Biochemist: What is the target?

Structural biologist: A bacterial protein containing a Cupin 2 conserved barrel domain. The site is mostly strands, with neighbouring loops and a helix. Structures and binding changes alike are computed here, with nothing measured.

Biochemist: The target sequence is MAKMKYSKYFLHELPEEQRKKGFGRMPSMVAYTDNDIIEGSKYFSVMLMGEEATKGPGHGPHIHQDPELLVALGTDPSNPRDLGADMEMCMGPEMESHIITESTMIWVPAKFVHAPFRILKVRRPFLFIQCQYAPKLTETALKKLVSEELRDKMIFINADGKQKE

The starting binder, a nanobody, is QVQLVESGGGLVQAGGSLRLSCAASGFTENILMIYWYRQAPGKEREWVAAIAPNGDSTRYADSVKGRFTISRDNAKNTVYLQMNSLKPEDTAVYYCNVVSYFQGFQLEEYWGQGTQVTVSA

The predicted pose of the binder on its target:
Amino acid sequence: MAKMKYSKYFLHELPEEQRKKGFGRMPSMVAYTDNDIIEGSKYFSVMLMGEEATKGPGHGPHIHQDPELLVALGTDPSNPRDLGADMEMCMGPEMESHIITESTMIWVPAKFVHAPFRILKVRRPFLFIQCQYAPKLTETALKKLVSEELRDKMIFINADGKQKE
Amino acid sequence: QVQLVESGGGLVQAGGSLRLSCAASGFTENILMIYWYRQAPGKEREWVAAIAPNGDSTRYADSVKGRFTISRDNAKNTVYLQMNSLKPEDTAVYYCNVVSYFQGFQLEEYWGQGTQVTVSA
């Protein structure tokens, strides 16, 4: 087909490096962008969370340099407010536990400690959406907030936000 | 030792009511979620209802919404399933299931032995 004038604003395929990424040890990425992929965009990812997400390790405590908006979104067309799952999000260095069973928006301020993040049960696959107010993912793992035994049983990520050169 | 003991099952006519109880003991860490499941003969175990530890969040399978109510008595560490307007298709063994912390933030899952509910036409 002839190339359309505004095709550069559309990302119809999952970027290659994202095709094997997802929650825990399971590929779950459905959509992704950041400034290296679409110039001017922010870090934005969408994952489909199925029952397999309950069997992987949780995401350990961490911070980001910029604010983050997280969305857990149900997929039942007759009742999209029902998440179809139970997930735990811990907030603050004291790991205040919040159980989420409905479609929920979560605001994470810049440099605010959050997680562990864990999926307890999944009755229907749901969408988990992450948007950082940054051109690229930043993340600083805080392994010392959990016991040494748990450090090997959780996912810890460090990402410095550096753009490709 | 962690134990979950269900009680309150029995035989009831269609349209009737039963209240199931799940007594939890031996938990040294916070309970995160409590569930009721059921398993009819020849079928896989299916989820029925869920309650968060403080009782603020409850969820129900579509097949039981409006008829079943899950509740918790924190003082007795007991969870209830009030089953109203019972139908023959509600016949099953009902199981209590708990997800809890174990030794810090490690998650563990516990099951009771089950209680039989039989609903006659």

With each chain numbered sequentially, rather than by an antibody scheme, what meets what?

Structural biologist: The binder's CDR1 lies against the target's D86, E88 and I99, and CDR2 reaches D82, T101 and E102. CDR3 touches E88, M95, R118, K121 and K153, while framework residues meet K121 and R123. Each mutant is compared with the best design so far, the incumbent.

Biochemist: Are S57V and L107I together an improvement or a regression?

Structural biologist: A predicted regression. In CDR2, S57 hydrogen-bonds to the target's T101, and in CDR3, L107 rests against its R118. Valine lacks serine's hydroxyl, which may matter, but the mutant has no reliable pose and neither edit is isolated.

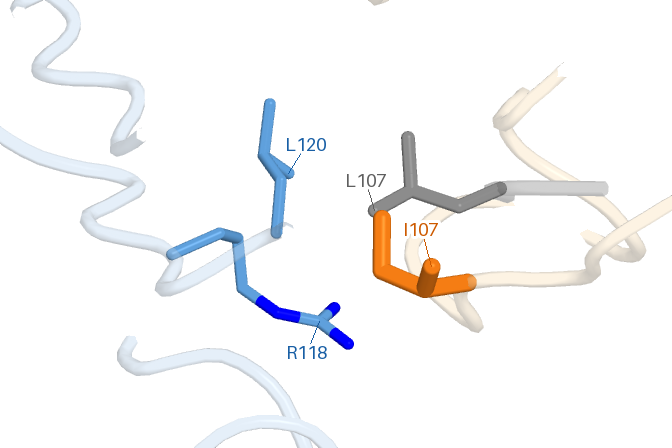
L107I beside the target's R118 and L120, with the old side chain gray, the new one orange and target residues blue. These views use one predicted model apiece and draw its polar contacts as dashes; the text goes by what most predictions agree on, which may be fewer bonds.

Biochemist: Can F105I out-bind the incumbent?

Structural biologist: No, it is predicted to fall short. F105, in CDR3, lies against the target's M95, and its backbone hydrogen-bonds to R118. The mutant's placement is uncertain; isoleucine, shorter and branched near the backbone, may reach M95 poorly.

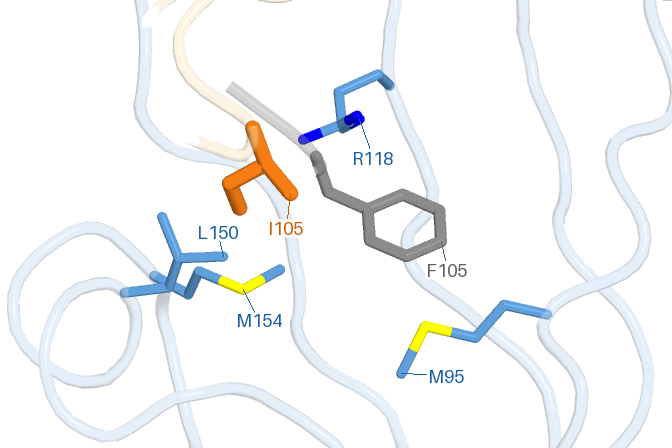
F105I with the target's M95, R118, L150 and M154.

Biochemist: What happens to affinity with F105M?

Structural biologist: Predicted affinity rises. Methionine preserves the M95 contact and the backbone bond to R118, and also reaches the target's P116. A flexible, unbranched hydrophobic chain seems to fit this patch better than the ring. This becomes the incumbent.

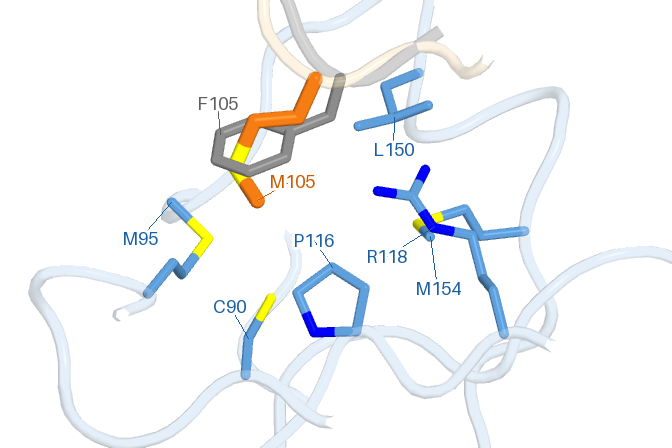
F105M with the target's M95, P116 and R118.

Biochemist: Would M33V, M105W and L107T loosen the grip?

Structural biologist: Yes, the modelled grip loosens greatly, and no dependable pose emerges. In the incumbent, CDR1's M33 covers the target's D86 and I99, while L107 lies across R118 and L120. Valine shortens the former, threonine makes the latter more polar, and tryptophan could crowd M95 and P116. Any of these might contribute.

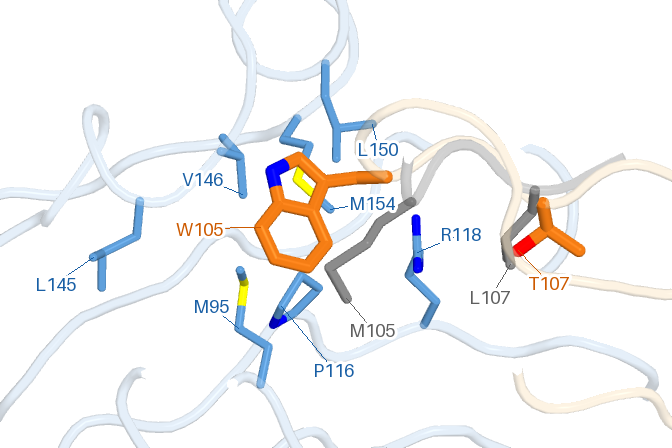
M105W and L107T, overlaid on the earlier pose, near the target's M95, P116 and R118.

Biochemist: How would you categorise M33L with Y35G and R59Y?

Structural biologist: Strongly affinity-reducing in the prediction, with no trustworthy placement. Besides altering M33, this removes CDR1's Y35, which hydrogen-bonds to the target's D86 and leans on K121. It also replaces CDR2's R59, which binds the backbone of T101 and forms a salt bridge with E102. Glycine has no side chain to offer, and tyrosine no positive charge, though the blame cannot be divided.

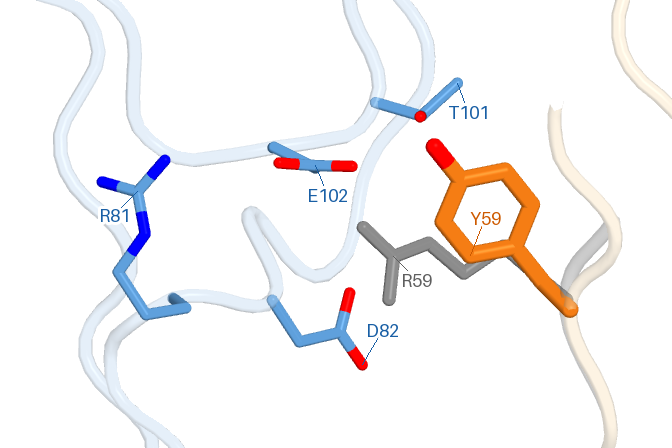
R59Y, overlaid on the earlier pose, near the target's D82, T101 and E102.

Biochemist: Will the target be bound less tightly after M33V, V99I and L107V?

Structural biologist: Yes, much less tightly, by prediction. The binder's V99, in CDR3, only grazes the target's L120 and K121. Enlarging it while shortening the side chains over I99 and R118 may spoil the fit, but the pose is too uncertain to tell.

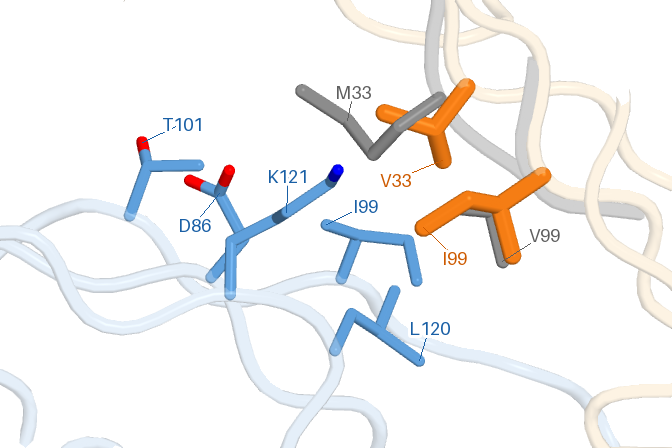
M33V and V99I, overlaid on the earlier pose, near the target's D86, I99, L120 and K121.

Biochemist: Is L107W alone a step forward or back?

Structural biologist: A large predicted step back. Leucine nestles against the target's R118 and L120, whereas the tryptophan mutant finds no convincing pose. Its broad double ring probably needs more room than this spot offers.

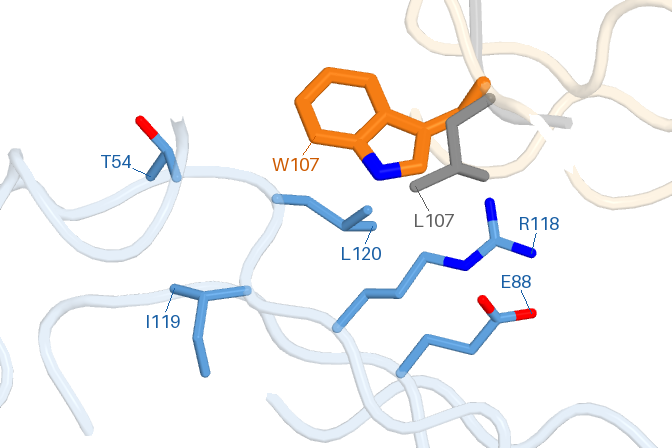
L107W with the target's E88, R118 and L120.

Biochemist: Can L32Q, S57V and M105F beat the incumbent?

Structural biologist: No, they are predicted to fall far short, without a settled pose. CDR1's L32, which brushes the target's E88, S97, I99 and L120, turns polar. The hydroxyl that binds T101 goes, and position 105 reverts to the less favored phenylalanine. The losses could add up.

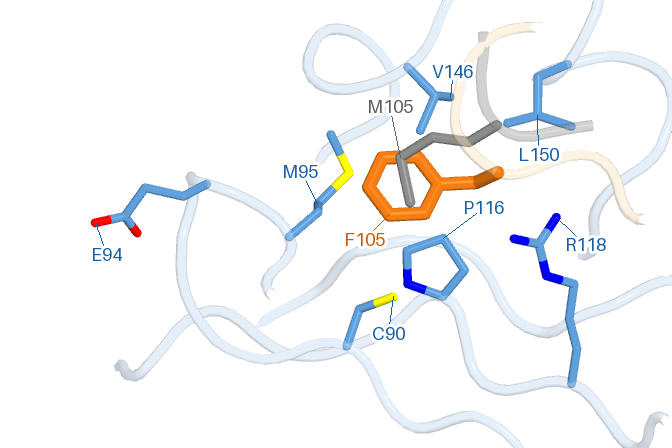
M105F, overlaid on the earlier pose, near the target's M95, P116 and R118.

Biochemist: What do M33H, Y35D and R59N do to affinity?

Structural biologist: Computed affinity falls sharply, and the docking is unreliable. Aspartate would put a negative charge near the target's D86, where tyrosine makes a hydrogen bond. Asparagine cannot form a salt bridge with E102, and histidine is a more polar neighbour for I99. All are plausible causes, and none is separated out.

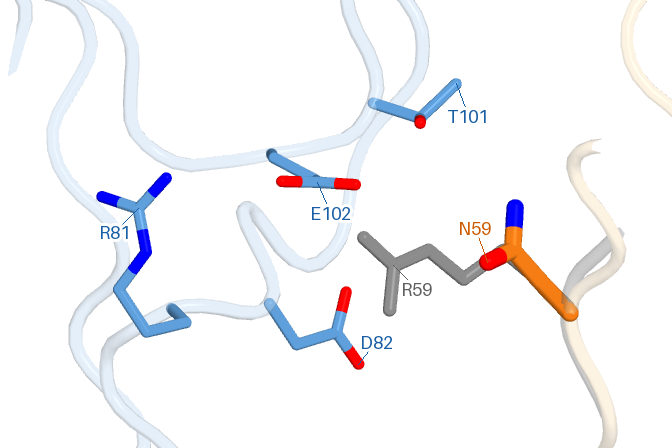
R59N, overlaid on the earlier pose, near the target's D82, T101 and E102.

Biochemist: Would the binder lose grip with A52T and L107I?

Structural biologist: No, its predicted grip tightens, and both edits carry forward. A52, in CDR2, has no stable target contact, whereas threonine just reaches the target's I99. Isoleucine keeps leucine's contacts with R118 and L120. These small differences do not reveal which edit helps, but L107I is evidently tolerated here, despite the earlier result alongside S57V.

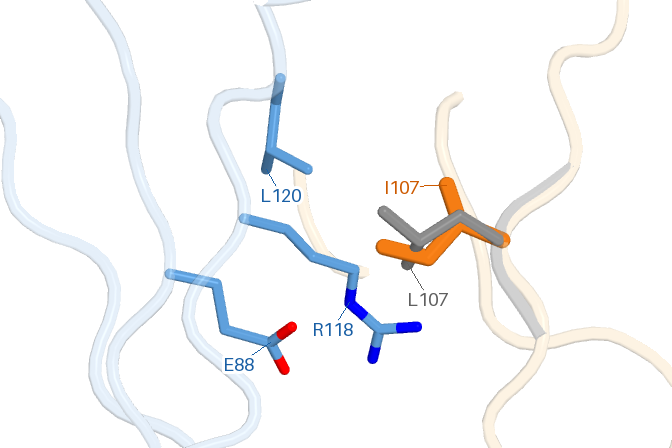
L107I with the target's E88, R118 and L120.

Biochemist: Is Q106D enhancing, reducing or neutral?

Structural biologist: Affinity-reducing, as modelled. Q106, in CDR3, hydrogen-bonds to the target's helical K153. Aspartate makes that a salt bridge and touches L150, so the contacts do not explain the loss. Perhaps stripping water from the charge costs more than the pairing returns.

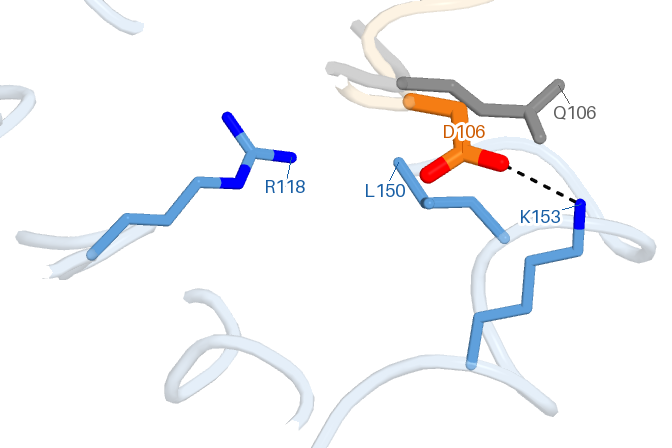
Q106D with the target's R118, L150 and K153.

Biochemist: Does Y101R leave the target less tightly held?

Structural biologist: Yes, less tightly in the prediction. CDR3's Y101 lies against the target's E88 and hydrogen-bonds to it. Arginine forms a salt bridge there but approaches the positive R118, and the Q106 bond to K153 disappears. New contacts, from R59 to the target's T101 and from M105 to its L150 and M154, apparently fail to compensate.

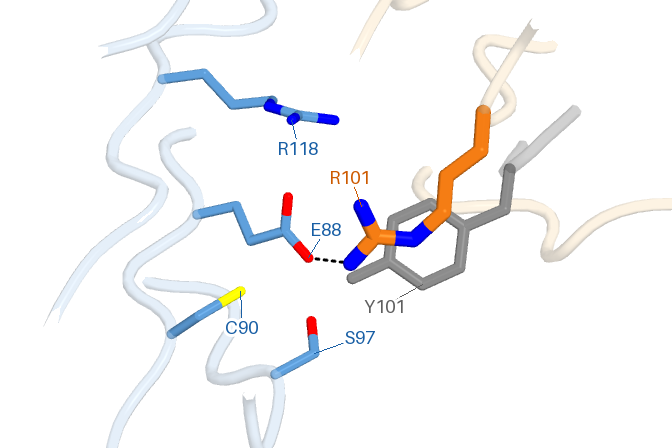
Y101R with the target's E88, S97 and R118.

Biochemist: Are E29F, M33V and N54K an improvement or a regression?

Structural biologist: A large predicted regression, with no credible pose. Neither E29 in CDR1 nor N54 in CDR2 holds the target consistently. Only M33V alters an established contact, with D86 and I99, making it a suspect.

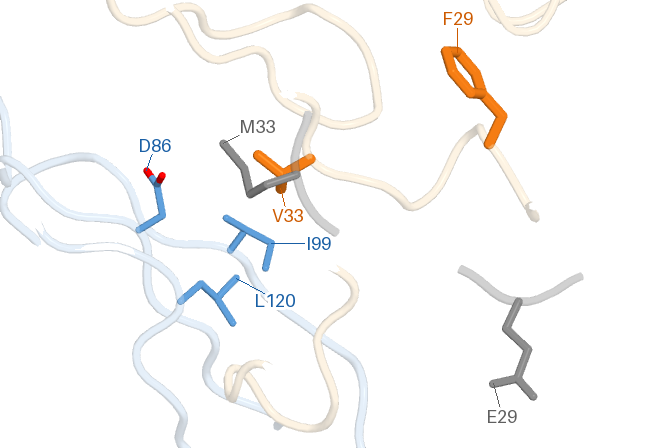
M33V and E29F, overlaid on the earlier pose, with the target's D86, I99 and L120.

Biochemist: Can M33V by itself out-bind the incumbent?

Structural biologist: No, it falls far short in the prediction and cannot be placed with confidence. Valine probably cannot span the target's D86 and I99 as methionine does. In this background, that edit alone suffices for a large loss.

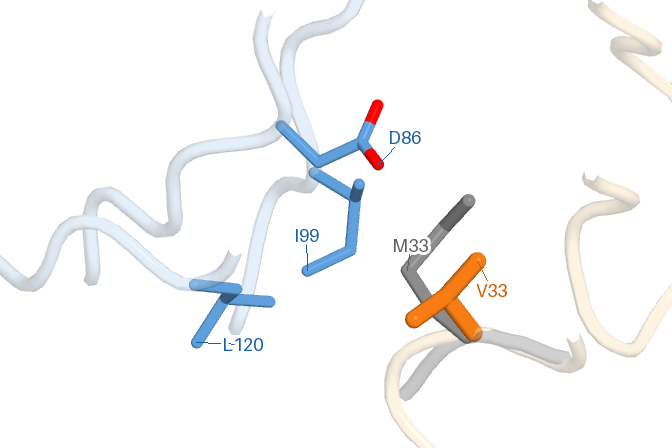
M33V, overlaid on the earlier pose, near the target's D86, I99 and L120.

Biochemist: What happens to affinity with M33V, N54K and G55D?

Structural biologist: Predicted affinity rises, giving a new incumbent. V33 keeps the target's I99 but gives up D86, which now forms a salt bridge with R59. K54 hydrogen-bonds to the backbone of the target's S97, T52 settles against I99, and R59 rests on T101. Meanwhile L32 leaves I99, S57 loses its T101 bond and R59 loses a salt bridge to D82.

D55, like the glycine before it, makes no lasting target contact. It may reshape CDR2 so that the neighbours compensate for valine. Since M33V and N54K fare badly alongside E29F, the credit belongs to the combination.

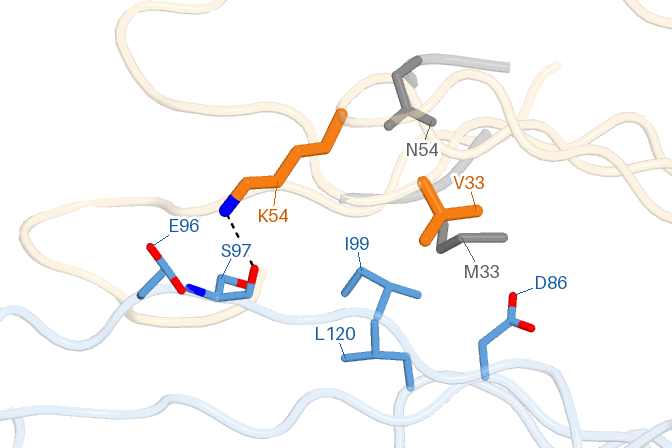
M33V and N54K with the target's D86, S97 and I99.

Biochemist: Would Y101R with M105F loosen that grip?

Structural biologist: Yes, the computed grip loosens. Arginine again pairs with the target's E88, and Q106 again loses its bond to K153. Phenylalanine touches P116, R118 and M154 but gives up M95 and the backbone bond to R118. This agrees with the earlier single-edit comparisons at both positions.

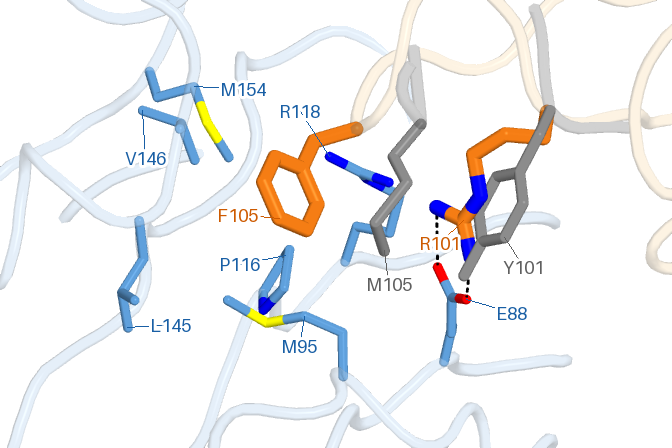
M105F and Y101R with the target's E88, M95, P116, R118 and M154.

Biochemist: How do you categorise E29F, Y101R and Q106D?

Structural biologist: As strongly affinity-reducing, by prediction. F29 finds no steady partner. R101 bridges to the target's E88 but sits near the like-charged R118. D106 only skims R118 and L150, losing glutamine's bond to K153. M105 gains contact with L150, apparently too little to offset the rest.

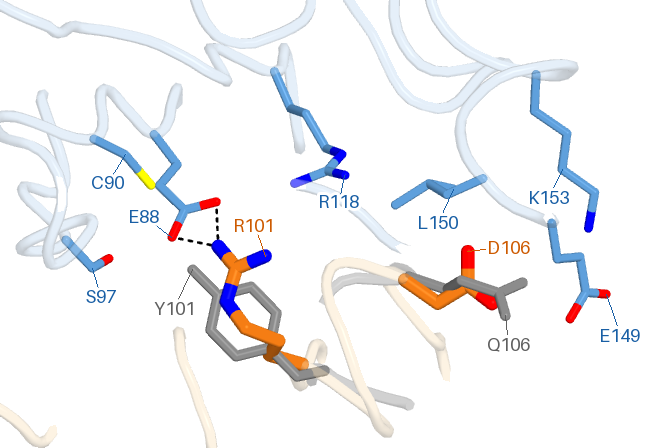
Y101R and Q106D with the target's E88, R118, L150 and K153.

Biochemist: Which design comes out best overall?

Structural biologist: The one carrying M33V, A52T, N54K, G55D, F105M and L107I. It is predicted to bind far better than the start, with a confidently modelled interface.

Its sequence is QVQLVESGGGLVQAGGSLRLSCAASGFTENILVIYWYRQAPGKEREWVAAITPKDDSTRYADSVKGRFTISRDNAKNTVYLQMNSLKPEDTAVYYCNVVSYFQGMQIEEYWGQGTQVTVSA

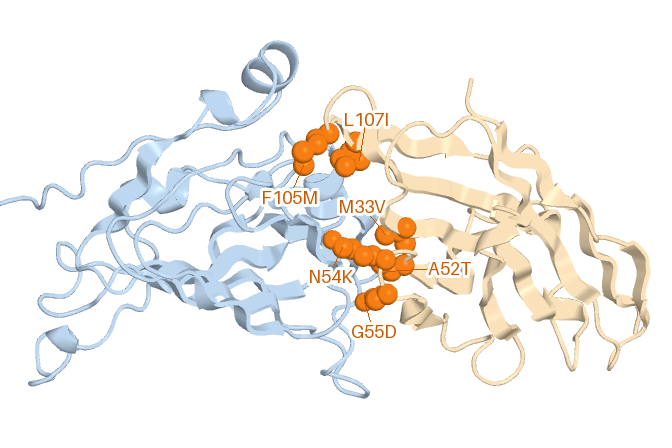
The final complex, with the target pale blue, the binder pale orange and side chains that differ from the start as orange spheres.

Biochemist: So what does this target want from a binder?

Structural biologist: The predictions favor modest hydrophobic side chains on its strands: flexible methionine at binder position 105 against M95 and P116, isoleucine or leucine at 107 over R118 and L120, and valine at 99 beside L120. The target's I99 accepts M33, or V33 alongside T52 when K54 and D55 accompany them.

They also favor neutral hydrogen bonders, Y101 for the target's E88 and Q106 for its K153. The best design retains Y35 and R59 around D86, W47 against R123, and Y37, N97 and E109 around K121, although none of these is tested singly.

They disfavor tryptophan at 107, isoleucine at 105, shortening M33 on its own, and adding charge at 101 or 106. On this surface, a new salt bridge is no guarantee of tighter predicted binding.